Researcher: What chemical problem does this site on the DUF3263 domain-containing protein from Actinomycetes pose for a nanobody?

The target sequence is: MDALFNRWAPRDYLDIDAILASGRYTREQLLTIAAEHNPGFDRGMFAESLFYLRRIPDRDFTPYEVTTDAVAAMRLRFADWEQQLTN

The starting nanobody is: EVQLVESGGGLVQPGGSLRLSCAASGFTFGNYFMSWVRQAPGKGLEWIGRISLREIPKYNPSLKSLVTISRDNSKNTLYLQMNSLRAEDTATYYCARMAFDGSPFGPGKLTHDYWGQGTTVTVSS

Predicted starting complex, target first:
Amino acid sequence: MDALFNRWAPRDYLDIDAILASGRYTREQLLTIAAEHNPGFDRGMFAESLFYLRRIPDRDFTPYEVTTDAVAAMRLRFADWEQQLTN
Amino acid sequence: EVQLVESGGGLVQPGGSLRLSCAASGFTFGNYFMSWVRQAPGKGLEWIGRISLREIPKYNPSLKSLVTISRDNSKNTLYLQMNSLRAEDTATYYCARMAFDGSPFGPGKLTHDYWGQGTTVTVSS
Repeated sequence: MDALFNRWAPRDYLDIDAILASGRYTREQLLTIAAEHNPGFDRGMFAESLFYLRRIPDRDFTPYEVTTDAVAAMRLRFADWEQQLTN
Repeated sequence: EVQLVESGGGLVQPGGSLRLSCAASGFTFGNYFMSWVRQAPGKGLEWIGRISLREIPKYNPSLKSLVTISRDNSKNTLYLQMNSLRAEDTATYYCARMAFDGSPFGPGKLTHDYWGQGTTVTVSS
């Protein structure tokens, strides 16, 4: 039995962060698309997944060859997003 | 090995209050949603509520005014506070761990994957 809570892996955070960095979609556009196309999508549950990034140590990002500084910047962006969803 | 051990059950008078505890071990408690479920004698399971990683509870609407779910991640313990107890609240109360099965932007599903053995609450004068 897998001991991890959710299926969000370090790559998932990196991929979502890259989508936003591309400028093609805003945060709200992504959530709107998800809600329209995926039954059961829930903004509250998505916020829980953003929160979960806090529990993933920097070493788990090592296989993806990202710098510690890049990971730190990404953590700040996701924490900001989570805060927006809470307000 | 995942273990969930409920405690705090017993006999309580109508109108009384009771706090149940669930001690968790064998997993990283703070990474999981946790749930309370009860079963009255001769009845099916009734979901009471859950609490998220962010300590945000969600309740069965029919029980919302009677219960409060909380957690203390430093003690690996889940709590259920029950107030204004009635005879119909007599049941075995179960602590359960919830697995989250979701992908980014997917539907996200919560399922109960491990259960405690339960603690019995009897509400009687």

Modeller: The largely helical surface mixes nonpolar side chains with charged ones, so a binder must cover the former without burying the latter unpaired. All structures and binding effects here are computed, not measured. Numbering runs sequentially along each chain, without an antibody scheme.

Researcher: In the binder's CDR3, Met98 has no steady target contact. What about methionine 98 to aspartate?

Modeller: It scores far below the start, with no reliable pose. Target contacts don't explain this; the charge may disturb the loop.

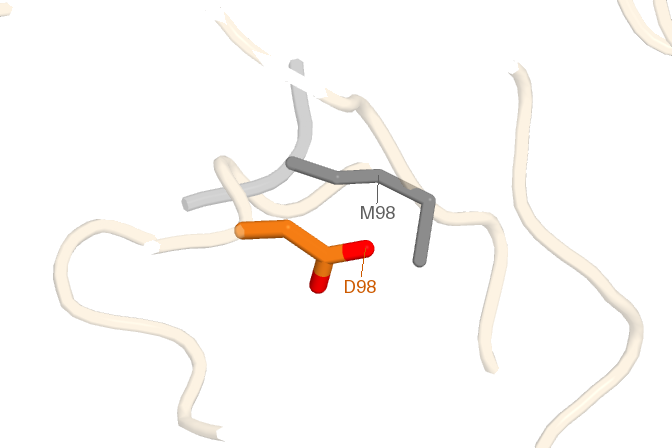
Methionine 98 to aspartate, old side chain gray and new orange, with no target residue (blue elsewhere) near enough to draw. Each close-up shows one of several predicted models, with close polar atoms joined by dashes; the text follows the consensus of the predictions, so the two can differ.

Researcher: And serine 52 to arginine, in CDR2? The serine hydrogen-bonds to target Glu48.

Modeller: The calculation strongly disfavors it and cannot place the binder confidently. Despite its complementary charge, arginine probably lacks room.

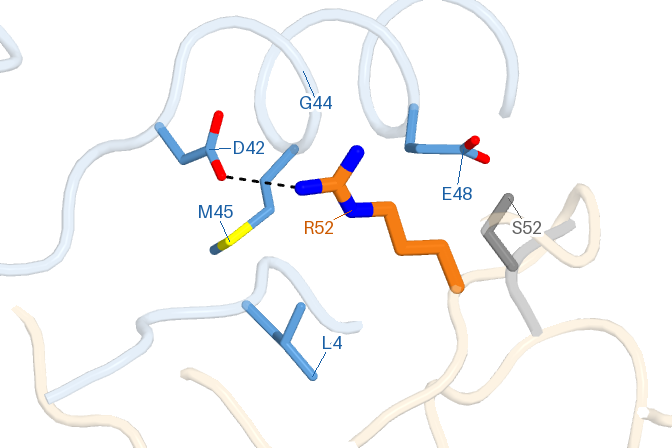
Serine 52 to arginine, near target Met45 and Glu48.

Researcher: CDR3's Phe100 rests against target Met45. How does phenylalanine 100 to valine fare?

Modeller: It scores above the start and becomes the working design. Valine touches target Trp8 and Met45, while binder Pro104 gains target Phe46 and Ser49. Less bulk may let the loop settle closer.

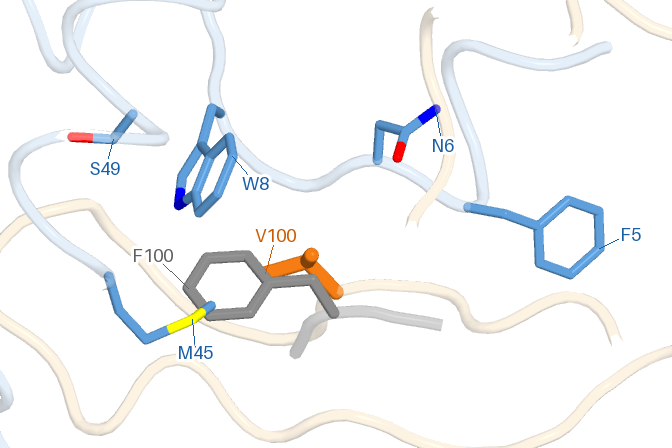
Phenylalanine 100 to valine, near target Trp8 and Met45.

Researcher: From that contact with Trp8 and Met45, what about valine 100 to alanine?

Modeller: That falls far below the working design. The pose shifts, alanine only grazes target Phe5, and binder Pro104 loses its added contacts. Alanine seems too small.

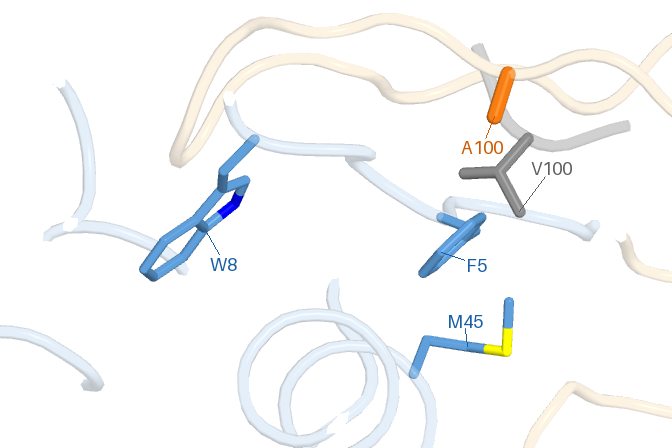
Valine 100 to alanine, near target Phe5, Trp8 and Met45.

Researcher: CDR3's Phe105 sits against target Ile16, Leu30, Ala34 and Phe46. What does phenylalanine 105 to valine do?

Modeller: It is heavily disfavored, and no dependable pose emerges. Valine may be too short for this hydrophobic pocket.

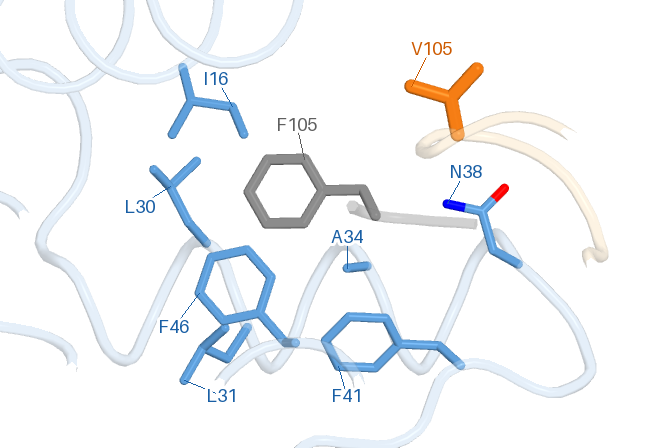
Phenylalanine 105 to valine, overlaid on the earlier pose near target Ile16, Ala34 and Phe46.

Researcher: Its neighbor touches target Trp8, Asp12, Ile16, Phe46 and Ser49. What about proline 104 to tryptophan?

Modeller: The variant scores far below the working design. Tryptophan merely brushes target Trp8 and Ile16, suggesting it cannot fit where proline does.

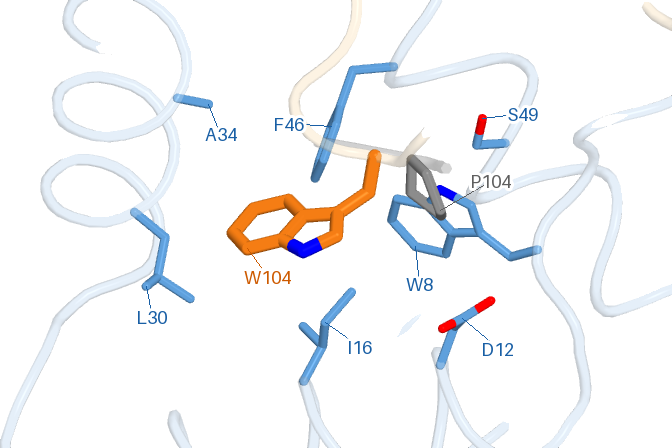
Proline 104 to tryptophan, near target Trp8, Ile16 and Phe46.

Researcher: In the same loop, Asp101 forms a salt bridge with target Arg7. And aspartate 101 to phenylalanine?

Modeller: The calculation strongly disfavors it. The ring lies against Arg7, but the pose shifts and binder Val100 loses its contacts. This position may suit a polar residue better.

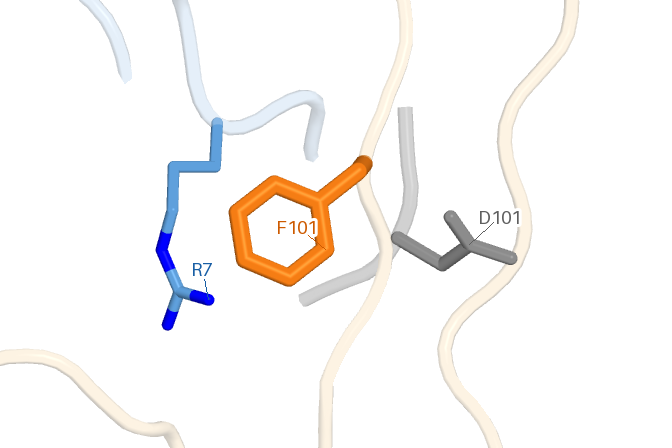
Aspartate 101 to phenylalanine, beside target Arg7.

Researcher: What about glycine 102 to phenylalanine? The glycine only skims target Arg7 and Trp8.

Modeller: It scores far below the working design, with its placement uncertain. The loop may need glycine's small size or backbone freedom.

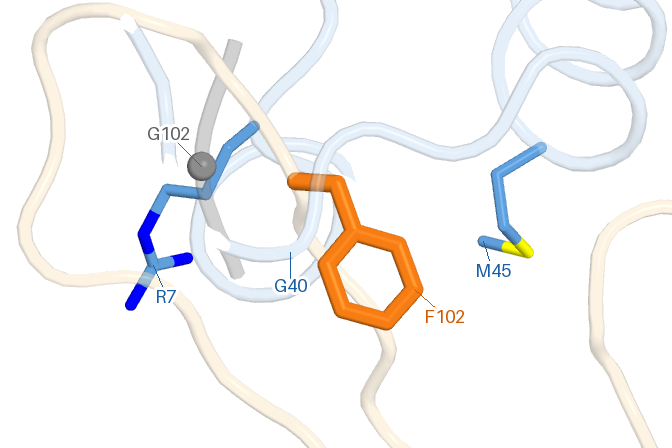
Glycine 102 to phenylalanine, overlaid on the earlier pose near target Arg7, Gly40 and Met45.

Researcher: Back at the proline touching target Trp8 and Ile16, how does proline 104 to serine fare?

Modeller: It is strongly disfavored and yields no reliable pose. With both large and small replacements losing, proline's shape and rigidity probably matter.

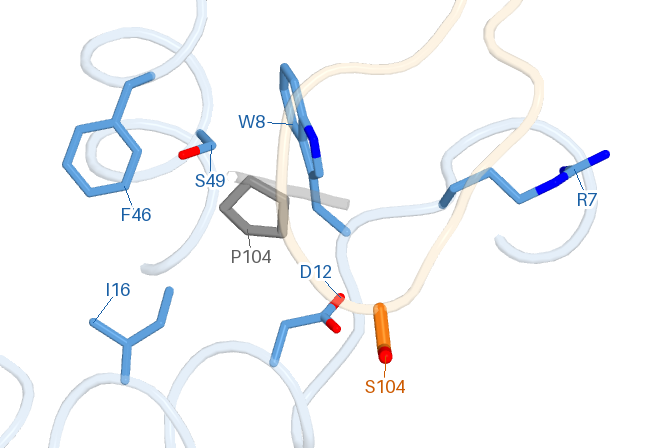
Proline 104 to serine, overlaid on the earlier pose near target Trp8, Asp12 and Ile16.

Researcher: CDR2's Arg54 forms salt bridges with target Glu48 and Glu82 and hydrogen-bonds to Thr86. What about arginine 54 to tryptophan?

Modeller: That lands far below the working design, without a trustworthy pose. Losing the positive charge while adding a rigid ring is the likely cause.

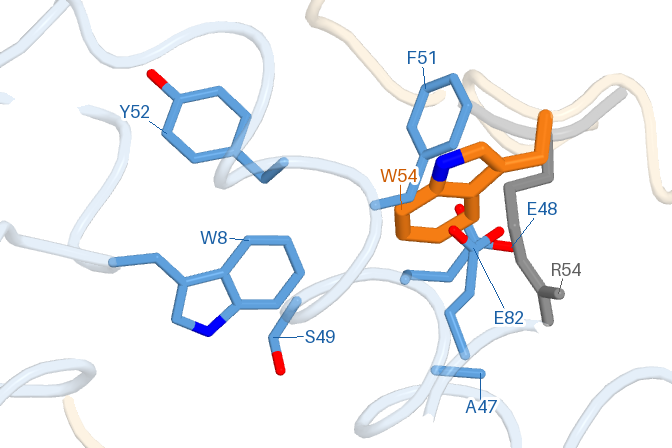
Arginine 54 to tryptophan, overlaid on the earlier pose near target Glu48, Phe51 and Glu82.

Researcher: Consider leucine 53 to asparagine, valine 100 to leucine and proline 104 to lysine together. Leu53 touches target Phe51 and Tyr52, and the other two share target Trp8.

Modeller: The combination is heavily disfavored, and its pose is unresolved. Replacing the proline is a plausible cause, but no mutation is isolated.

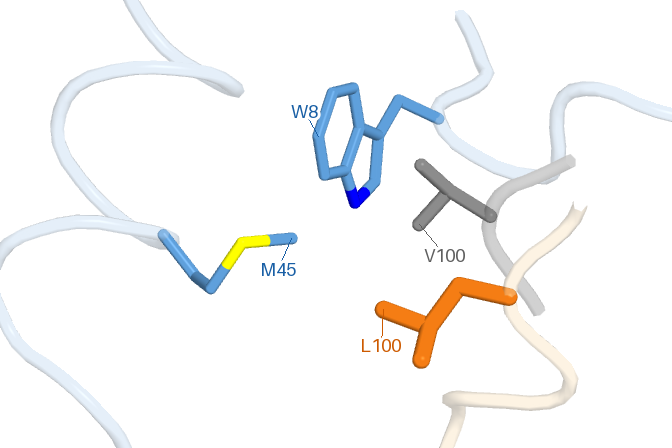
Valine 100 to leucine, overlaid on the earlier pose near target Trp8 and Met45.

Researcher: What about aspartate 101 to glutamate, serine 103 to arginine and glycine 108 to threonine? The aspartate pairs with target Arg7, the serine grazes target Trp8 and Asp12, and the glycine grazes target Met45.

Modeller: The calculation favors this variant, and all three mutations join the working design. Arg103 forms a salt bridge with target Asp12 and Thr108 meets target Met45, while Glu101 has no steady contact. The gains may outweigh the lost Arg7 pairing, though credit cannot be divided.

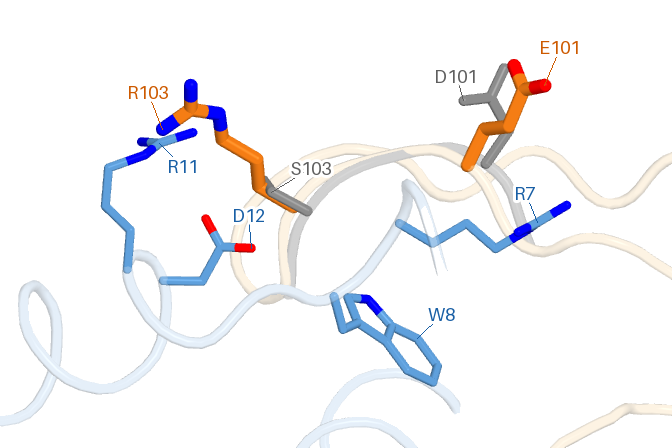
Serine 103 to arginine and aspartate 101 to glutamate, near target Arg7 and Asp12.

Researcher: Binder Arg54 still reaches target Glu82 and Thr86. And arginine 54 to isoleucine?

Modeller: It scores below the working design. Isoleucine keeps contact with target Glu48 and Phe51 but loses Glu82 and Thr86, which probably explains the drop.

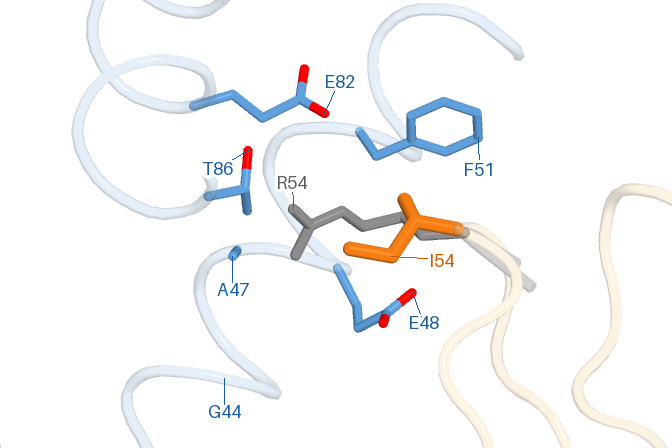
Arginine 54 to isoleucine, near target Glu48, Glu82 and Thr86.

Researcher: CDR3's Gly106 lightly touches target Asn38 and Phe41. What does glycine 106 to phenylalanine do?

Modeller: It scores about level and is not kept. The ring leans on Asn38, apparently tolerated without adding much.

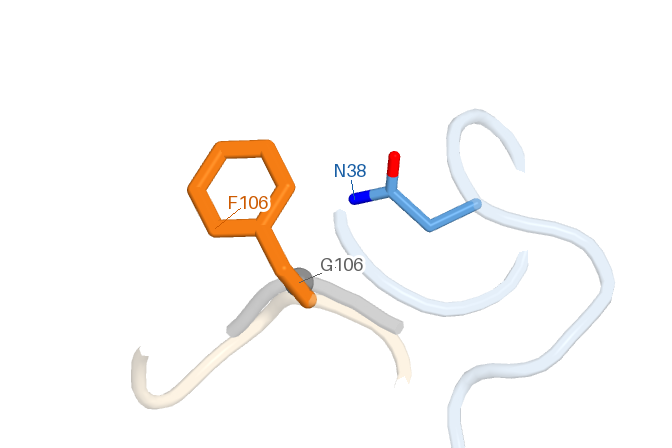
Glycine 106 to phenylalanine, beside target Asn38.

Researcher: Take asparagine 31 to phenylalanine, arginine 54 to lysine and aspartate 113 to isoleucine. CDR1's Asn31 touches target Tyr52 and hydrogen-bonds to target Arg55, the arginine pairs with target Glu82, and the aspartate has no steady partner.

Modeller: Together they are strongly disfavored. Lysine preserves most of arginine's contacts, whereas Phe31 loses the hydrogen bond and Tyr52, and CDR3 loses some packing. That hints at positions 31 or 113 without isolating either.

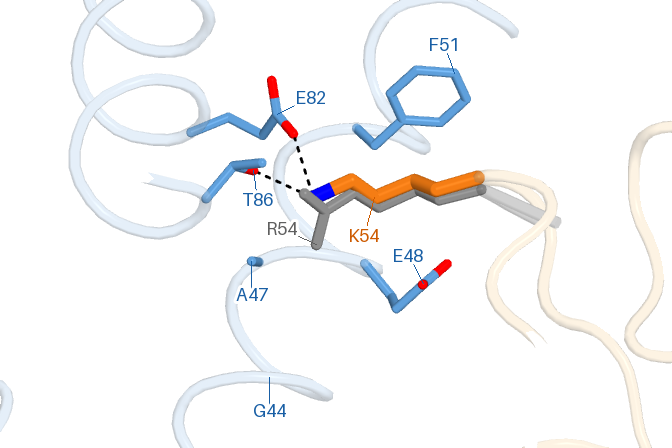
Arginine 54 to lysine, near target Glu48, Glu82 and Thr86.

Researcher: Binder Phe105 now touches target Trp81 as well as its earlier partners. What about phenylalanine 105 to leucine?

Modeller: It scores above the working design and is carried forward. Leucine keeps target Ile16, Ala34, Phe46 and the backbone hydrogen bond to Asn38, but gives up Leu30 and Trp81. Contacts alone don't explain the gain; leucine may fit more easily than phenylalanine while reaching further than valine.

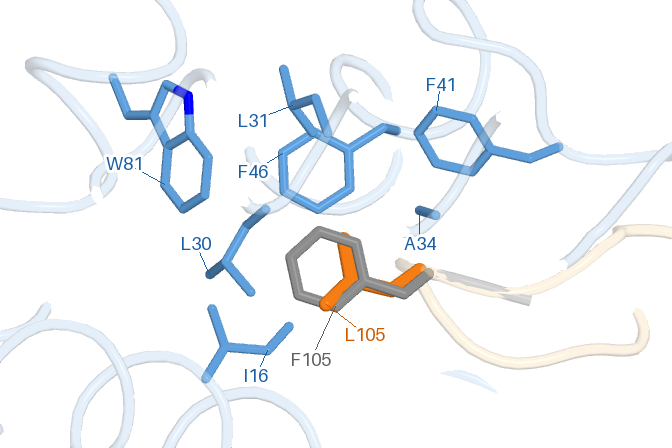
Phenylalanine 105 to leucine, near target Ile16, Ala34 and Phe46.

Researcher: And valine 100 to proline, glutamate 101 to aspartate and arginine 103 to serine? On the target, the valine touches Trp8, the glutamate now touches Leu4 and Arg7, and the arginine pairs with Asp12.

Modeller: The calculation strongly disfavors the set. Pro100 retains target Trp8, but Asp101 and Ser103 make only glancing contacts. The lost salt bridge may contribute, as may proline's backbone constraint.

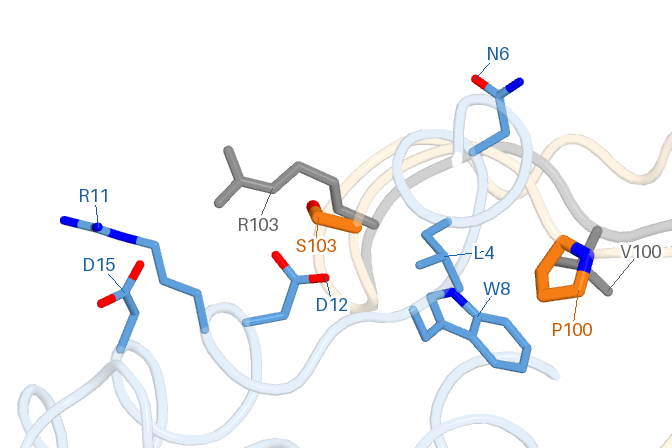
Valine 100 to proline and arginine 103 to serine, near target Trp8 and Asp12.

Researcher: Which design comes out best overall?

Modeller: The one carrying Val100, Glu101, Arg103, Leu105 and Thr108. It scores far above the start, with moderate confidence in its predicted interface.

Its sequence is: EVQLVESGGGLVQPGGSLRLSCAASGFTFGNYFMSWVRQAPGKGLEWIGRISLREIPKYNPSLKSLVTISRDNSKNTLYLQMNSLRAEDTATYYCARMAVEGRPLGPTKLTHDYWGQGTTVTVSS

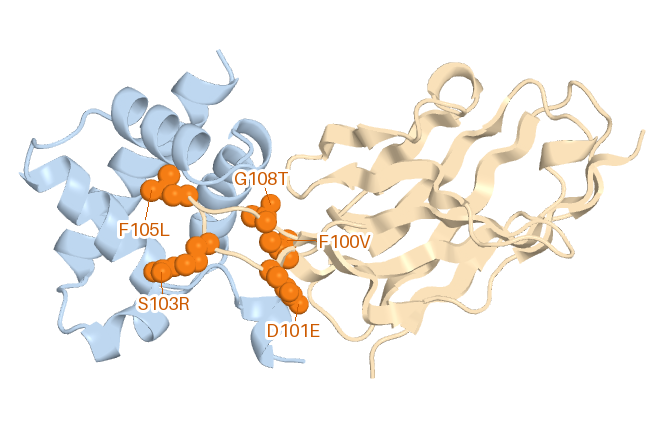
The final complex, target pale blue and binder pale orange, with side chains that differ from the start as orange spheres.

Researcher: What does this target want from a binder?

Modeller: The predictions favor closely sized nonpolar residues in CDR3: valine at 100 against target Trp8, with proline at 104 and leucine at 105 against target Ile16 and Phe46. Binder Glu101, Arg103 and Thr108 are favored as a group, the arginine pairing with target Asp12.

In the other loops, they favor keeping a small hydrogen-bonding residue at 52 for target Glu48 and a long, positive one at 54 for target Glu82 and Thr86. Binder Asn31 and Leu53 cover target Arg55, Tyr52 and Phe51, though neither is varied alone.

They argue against aspartate at 98, arginine at 52, aromatic rings at 101 or 102, replacing Pro104, and shrinking 100 to alanine or 105 to valine.